Interviewer: A lysine on a helix of our target, a bacterial ribonucleoside-diphosphate reductase, meets both CDR1 and CDR3 of a nanobody. Numbering is sequential along each chain.

The target is: MDIYRENILDHYKHPRNFGHLEKPDVVMEEGNVTCGDKIIMEINVKNNKIENVAFNGEGCAISQASASMLTEMVKGMNINKIMKLSVIDITTILGTSLTPSRIKCATLPLEVLQKAGIKYIK

The starting binder is: QVQLVESGGGLVQAGGSLRLSCAASGFTDDSATMGWYRQAPGKQRELVAAILSAGAAYYGDSVKGRFTISRGNAKNTVYLQMNSLSVEDTAVYYCARDDPETGGGLGPEGMDYWGQGTQVTVSS

Designer: That lysine is K81, which forms a salt bridge with binder D98 and a hydrogen bond with binder T33. All structures and binding effects here are computed rather than measured, and may be mistaken.

Interviewer: Binder G103, in CDR3, grazes target K81 and K84. Quick sanity check on G103->Y: predicted gain, loss, or wash?

Designer: Loss, so the start remains the best design so far. The candidate has no reliable pose. Perhaps this part of the loop needs glycine's small size or backbone freedom.

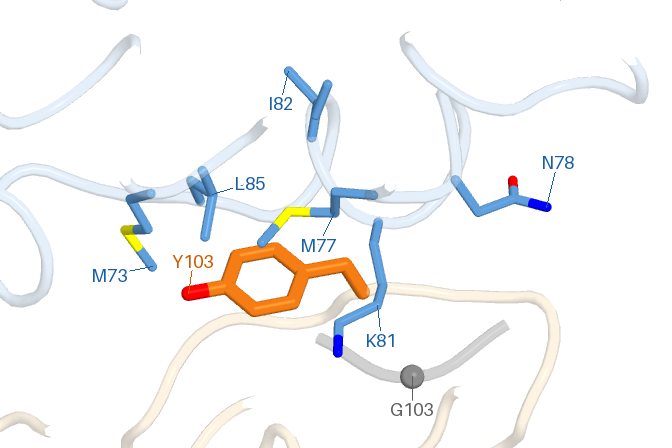
G103->Y is overlaid on the earlier pose, with the old residue gray, the new orange, and target residues including M77, K81 and L85 blue. In every panel, a dashed line is a polar contact in that particular model; the text goes by what most predictions agree on, which may be fewer bonds.

Interviewer: Binder E101, also in CDR3, lightly touches target N78 and N80. Is predicted binding weaker or stronger with E101->T?

Designer: Much weaker, so E101 stays. No convincing pose emerges. Those faint contacts explain little, though a negative charge may suit this lysine-rich surface.

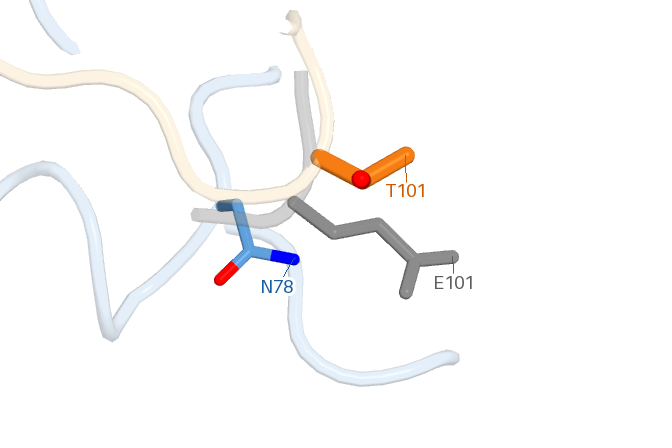
E101->T is shown with target N78.

Interviewer: Its neighbour P100 brushes target N78 and K81. With P100->Q, would the modelled complex be more or less stable?

Designer: Less stable, and the binder's placement is uncertain. Proline restricts the backbone and may hold CDR3 in shape, so it stays.

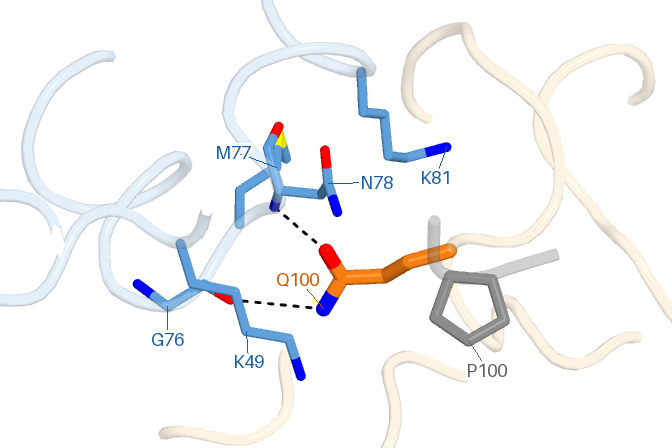
P100->Q is shown with target K49, G76, M77, N78 and K81.

Interviewer: Binder G105, in CDR3, skims target K84, L85 and D89. Would G105->V strengthen the predicted grip?

Designer: No, it weakens the grip and leaves no dependable pose. Branched valine may restrict a bend that glycine allows. G105 is kept.

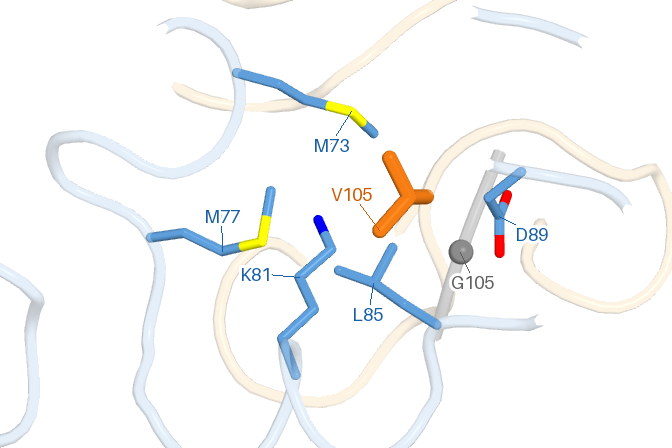
G105->V is shown with target M73, M77, K81, L85 and D89.

Interviewer: Further along CDR3, G107 only just reaches target D89. Would G107->Q be expected to disrupt binding?

Designer: No, it greatly enhances predicted binding, and this candidate becomes the best design so far. Q107 rests against target I88 and hydrogen-bonds to D89. Binder L106 also settles against D89, while binder T33 loses its bond to K81. Glutamine probably suits this helix because its methylenes can cover a hydrophobic residue while its amide meets an acidic one.

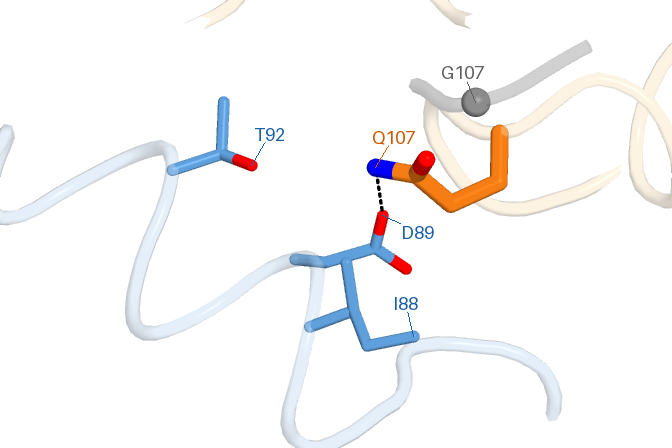
G107->Q is shown with target I88, D89 and T92.

Interviewer: Binder L106, in CDR3, lies against target M73 and D89, and its backbone hydrogen-bonds to D89. Is L106->K a predicted gain, loss, or wash?

Designer: A large loss, with no trustworthy pose, so leucine stays. Lysine likely puts a charge where the target's methionine favors a nonpolar partner.

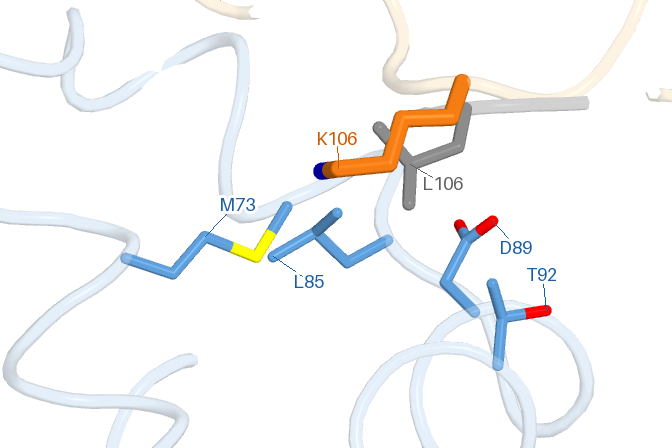
L106->K is overlaid on the earlier pose beside target M73, L85, D89 and T92.

Interviewer: In CDR1, S31 has no steady contact with the target. Weaker or stronger in the predictions: the binder with S31->D?

Designer: Stronger, so D31 joins Q107 in the best design so far. It forms a salt bridge with target K49 and a backbone hydrogen bond to K81. The gain plausibly comes from pairing with another of the target's positive charges.

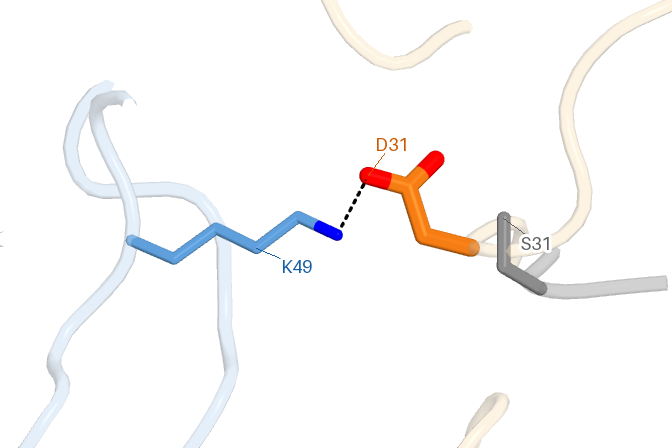
S31->D is shown with target K49.

Interviewer: D98, in CDR3, has that salt bridge with target K81. If D98->G went in, would the computed complex be more or less stable?

Designer: Far less stable, with no settled pose. Glycine removes the lysine's charge partner and may loosen the loop too. D98 stays.

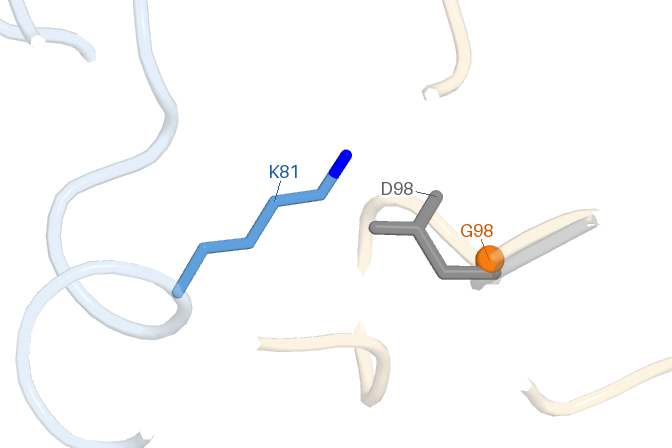
D98->G is overlaid on the earlier pose beside target K81.

Interviewer: Binder G103 now grazes target N80, K81 and K84. Would G103->F tighten the modelled grip?

Designer: No, it weakens it greatly, and the candidate cannot be placed with confidence. Phenylalanine lacks tyrosine's hydroxyl, so that group is unlikely to be the shared problem. Glycine remains.

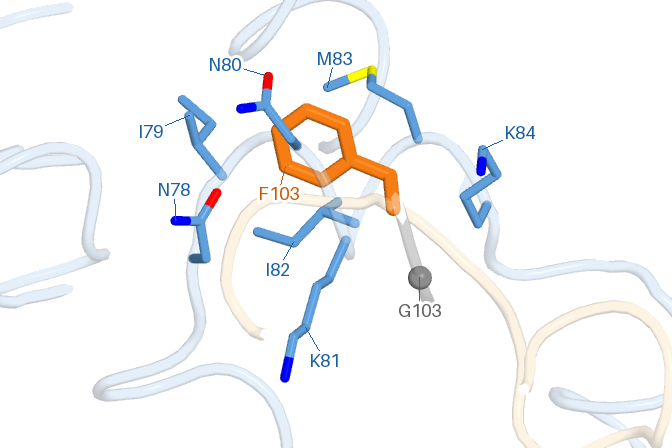
G103->F is overlaid on the earlier pose beside target residues N78 through K84.

Interviewer: T102, in CDR3, makes a backbone hydrogen bond to target K84. Would T102->S disrupt predicted binding?

Designer: Yes, it suffers, so threonine stays. Serine keeps the bond, and binder E101 even gains a backbone hydrogen bond to target N80, so the contacts don't explain the loss. Threonine's methyl group may help steady the loop.

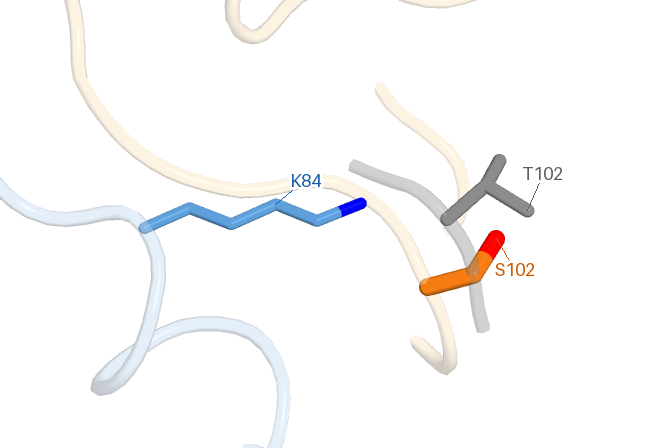
T102->S is shown with target K84.

Interviewer: Binder D31 pairs with target K49 and has a backbone bond to K81. Quick check on D31->W: computed gain, loss, or wash?

Designer: A heavy loss, without a credible pose. Tryptophan cannot form the salt bridge, and its bulk may be hard to accommodate. D31 is retained.

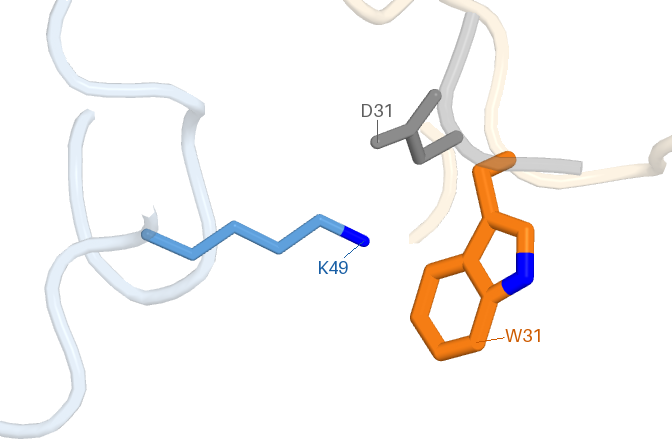
D31->W is shown with target K49.

Interviewer: Take G103->Y with D31 and Q107 present, where the binder's glycine brushes target N80, K81 and K84. Is expected binding weaker or stronger?

Designer: Much weaker than the best design so far, again with no reliable pose. The added contacts elsewhere apparently don't make this mutation tolerable, and it is dropped.

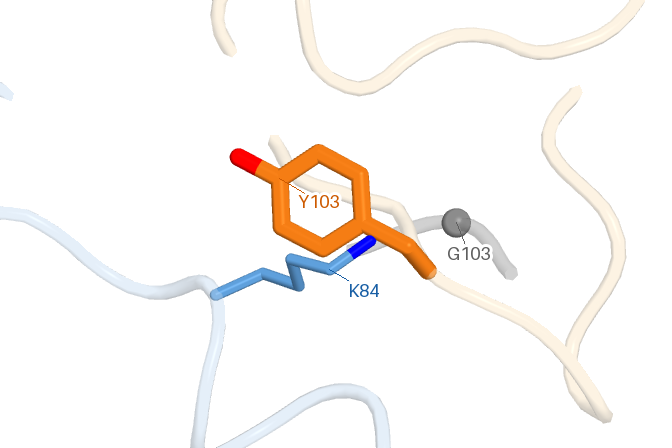
G103->Y is overlaid on the earlier pose beside target K84.

Interviewer: S53, in CDR2, makes no lasting target contact. Would S53->K leave the predicted complex more or less stable?

Designer: Far less stable, so serine stays. Lysine makes no steady contact either, which leaves the result unexplained. Repulsion from the target's lysines is only a guess.

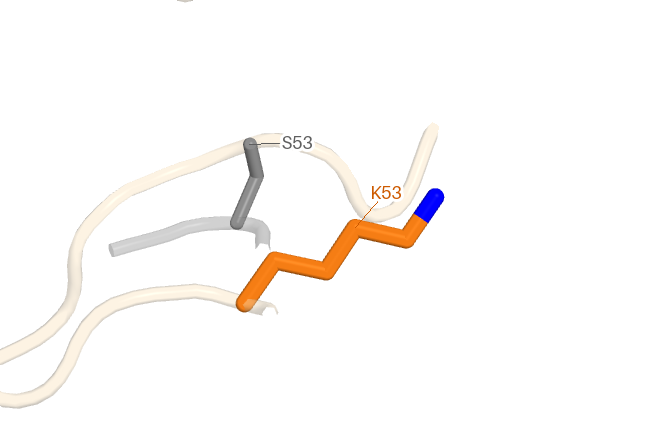
S53->K is shown with no target residue near enough to draw.

Interviewer: Back in CDR3, P100 still lightly touches target N78 and K81. Would P100->L strengthen the computed grip?

Designer: No, it weakens it sharply. Leucine does nestle against target N78, but binder L106 loses its packing against target D89 and T92. Together with the glutamine result, that suggests proline positions the rest of the loop. P100 stays.

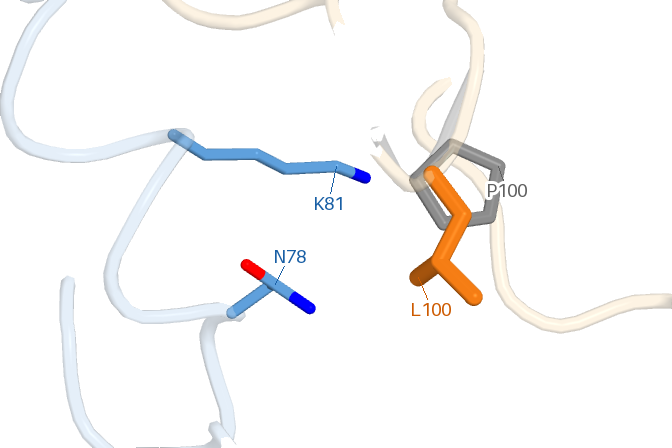
P100->L is shown with target N78 and K81.

Interviewer: Binder D31 has its salt bridge to target K49 and backbone bond to K81. Would D31->E disrupt modelled binding?

Designer: Yes, it weakens, so aspartate stays. Glutamate keeps the salt bridge but loses the backbone bond. Length seems to matter along with charge, with the shorter acid letting CDR1 make both contacts.

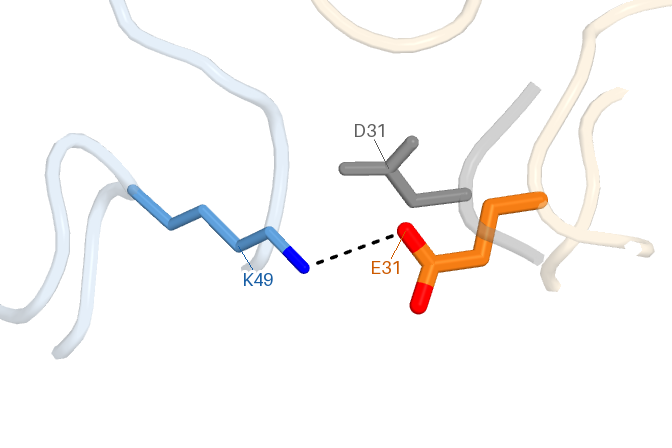
D31->E is shown with target K49.

Interviewer: Binder G103 sits at the edge of target N80, K81 and K84. What is the prediction for G103->S: gain, loss, or wash?

Designer: A large loss, so glycine stays. Serine only skims target K81 and K84, although binder T33 regains its hydrogen bond to K81. Since even a small side chain fares poorly, the loop may need a backbone shape that glycine adopts most easily.

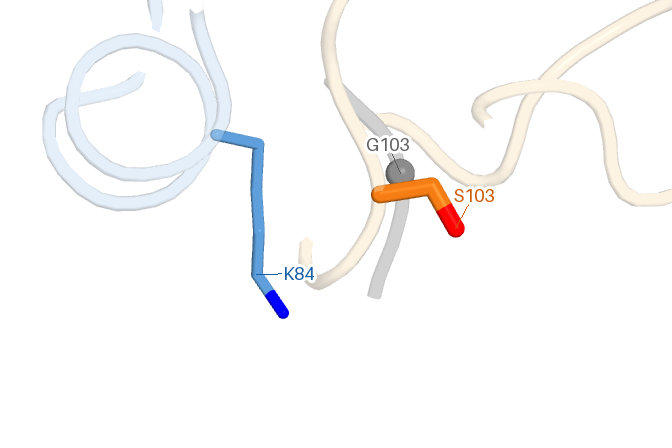
G103->S is shown with target K84.

Interviewer: Which candidate comes out best overall?

Designer: The one carrying S31->D and G107->Q. It is predicted to bind far better than the start, with moderate confidence in its interface.

Its sequence is: QVQLVESGGGLVQAGGSLRLSCAASGFTDDDATMGWYRQAPGKQRELVAAILSAGAAYYGDSVKGRFTISRGNAKNTVYLQMNSLSVEDTAVYYCARDDPETGGGLQPEGMDYWGQGTQVTVSS

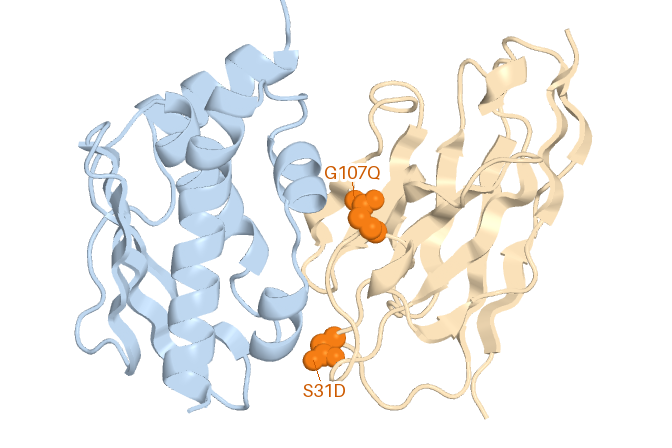
The whole final complex shows the target in pale blue and the binder in pale orange, with the side chains from S31->D and G107->Q as orange spheres.

Interviewer: So what does this target want from a binder?

Designer: The predictions favor aspartates facing its lysines: binder D31 with target K49, and binder D98 with target K81. They also favor a nonpolar side chain at binder 106, where leucine covers target M73, D89 and T92. Beside it, glutamine at 107 offers both packing against target I88 and a hydrogen bond to D89.

Binder L52 and Y58 also lie against target M73, with Y58 reaching I93. Framework K64 rests on target Y4 and hydrogen-bonds to the backbone of target G95. No mutation probes those binder positions, so their preferences remain open.

In CDR3, the predictions favor keeping P100, E101, G103 and G105 despite their faint contacts, along with T102, whose backbone bonds to target K84. They disfavor lysine at binder 53 or 106, a longer or bulkier residue than aspartate at 31, and losing the acid at 98. A new contact can come with a net loss, so judge each mutation by what happens to the whole interface.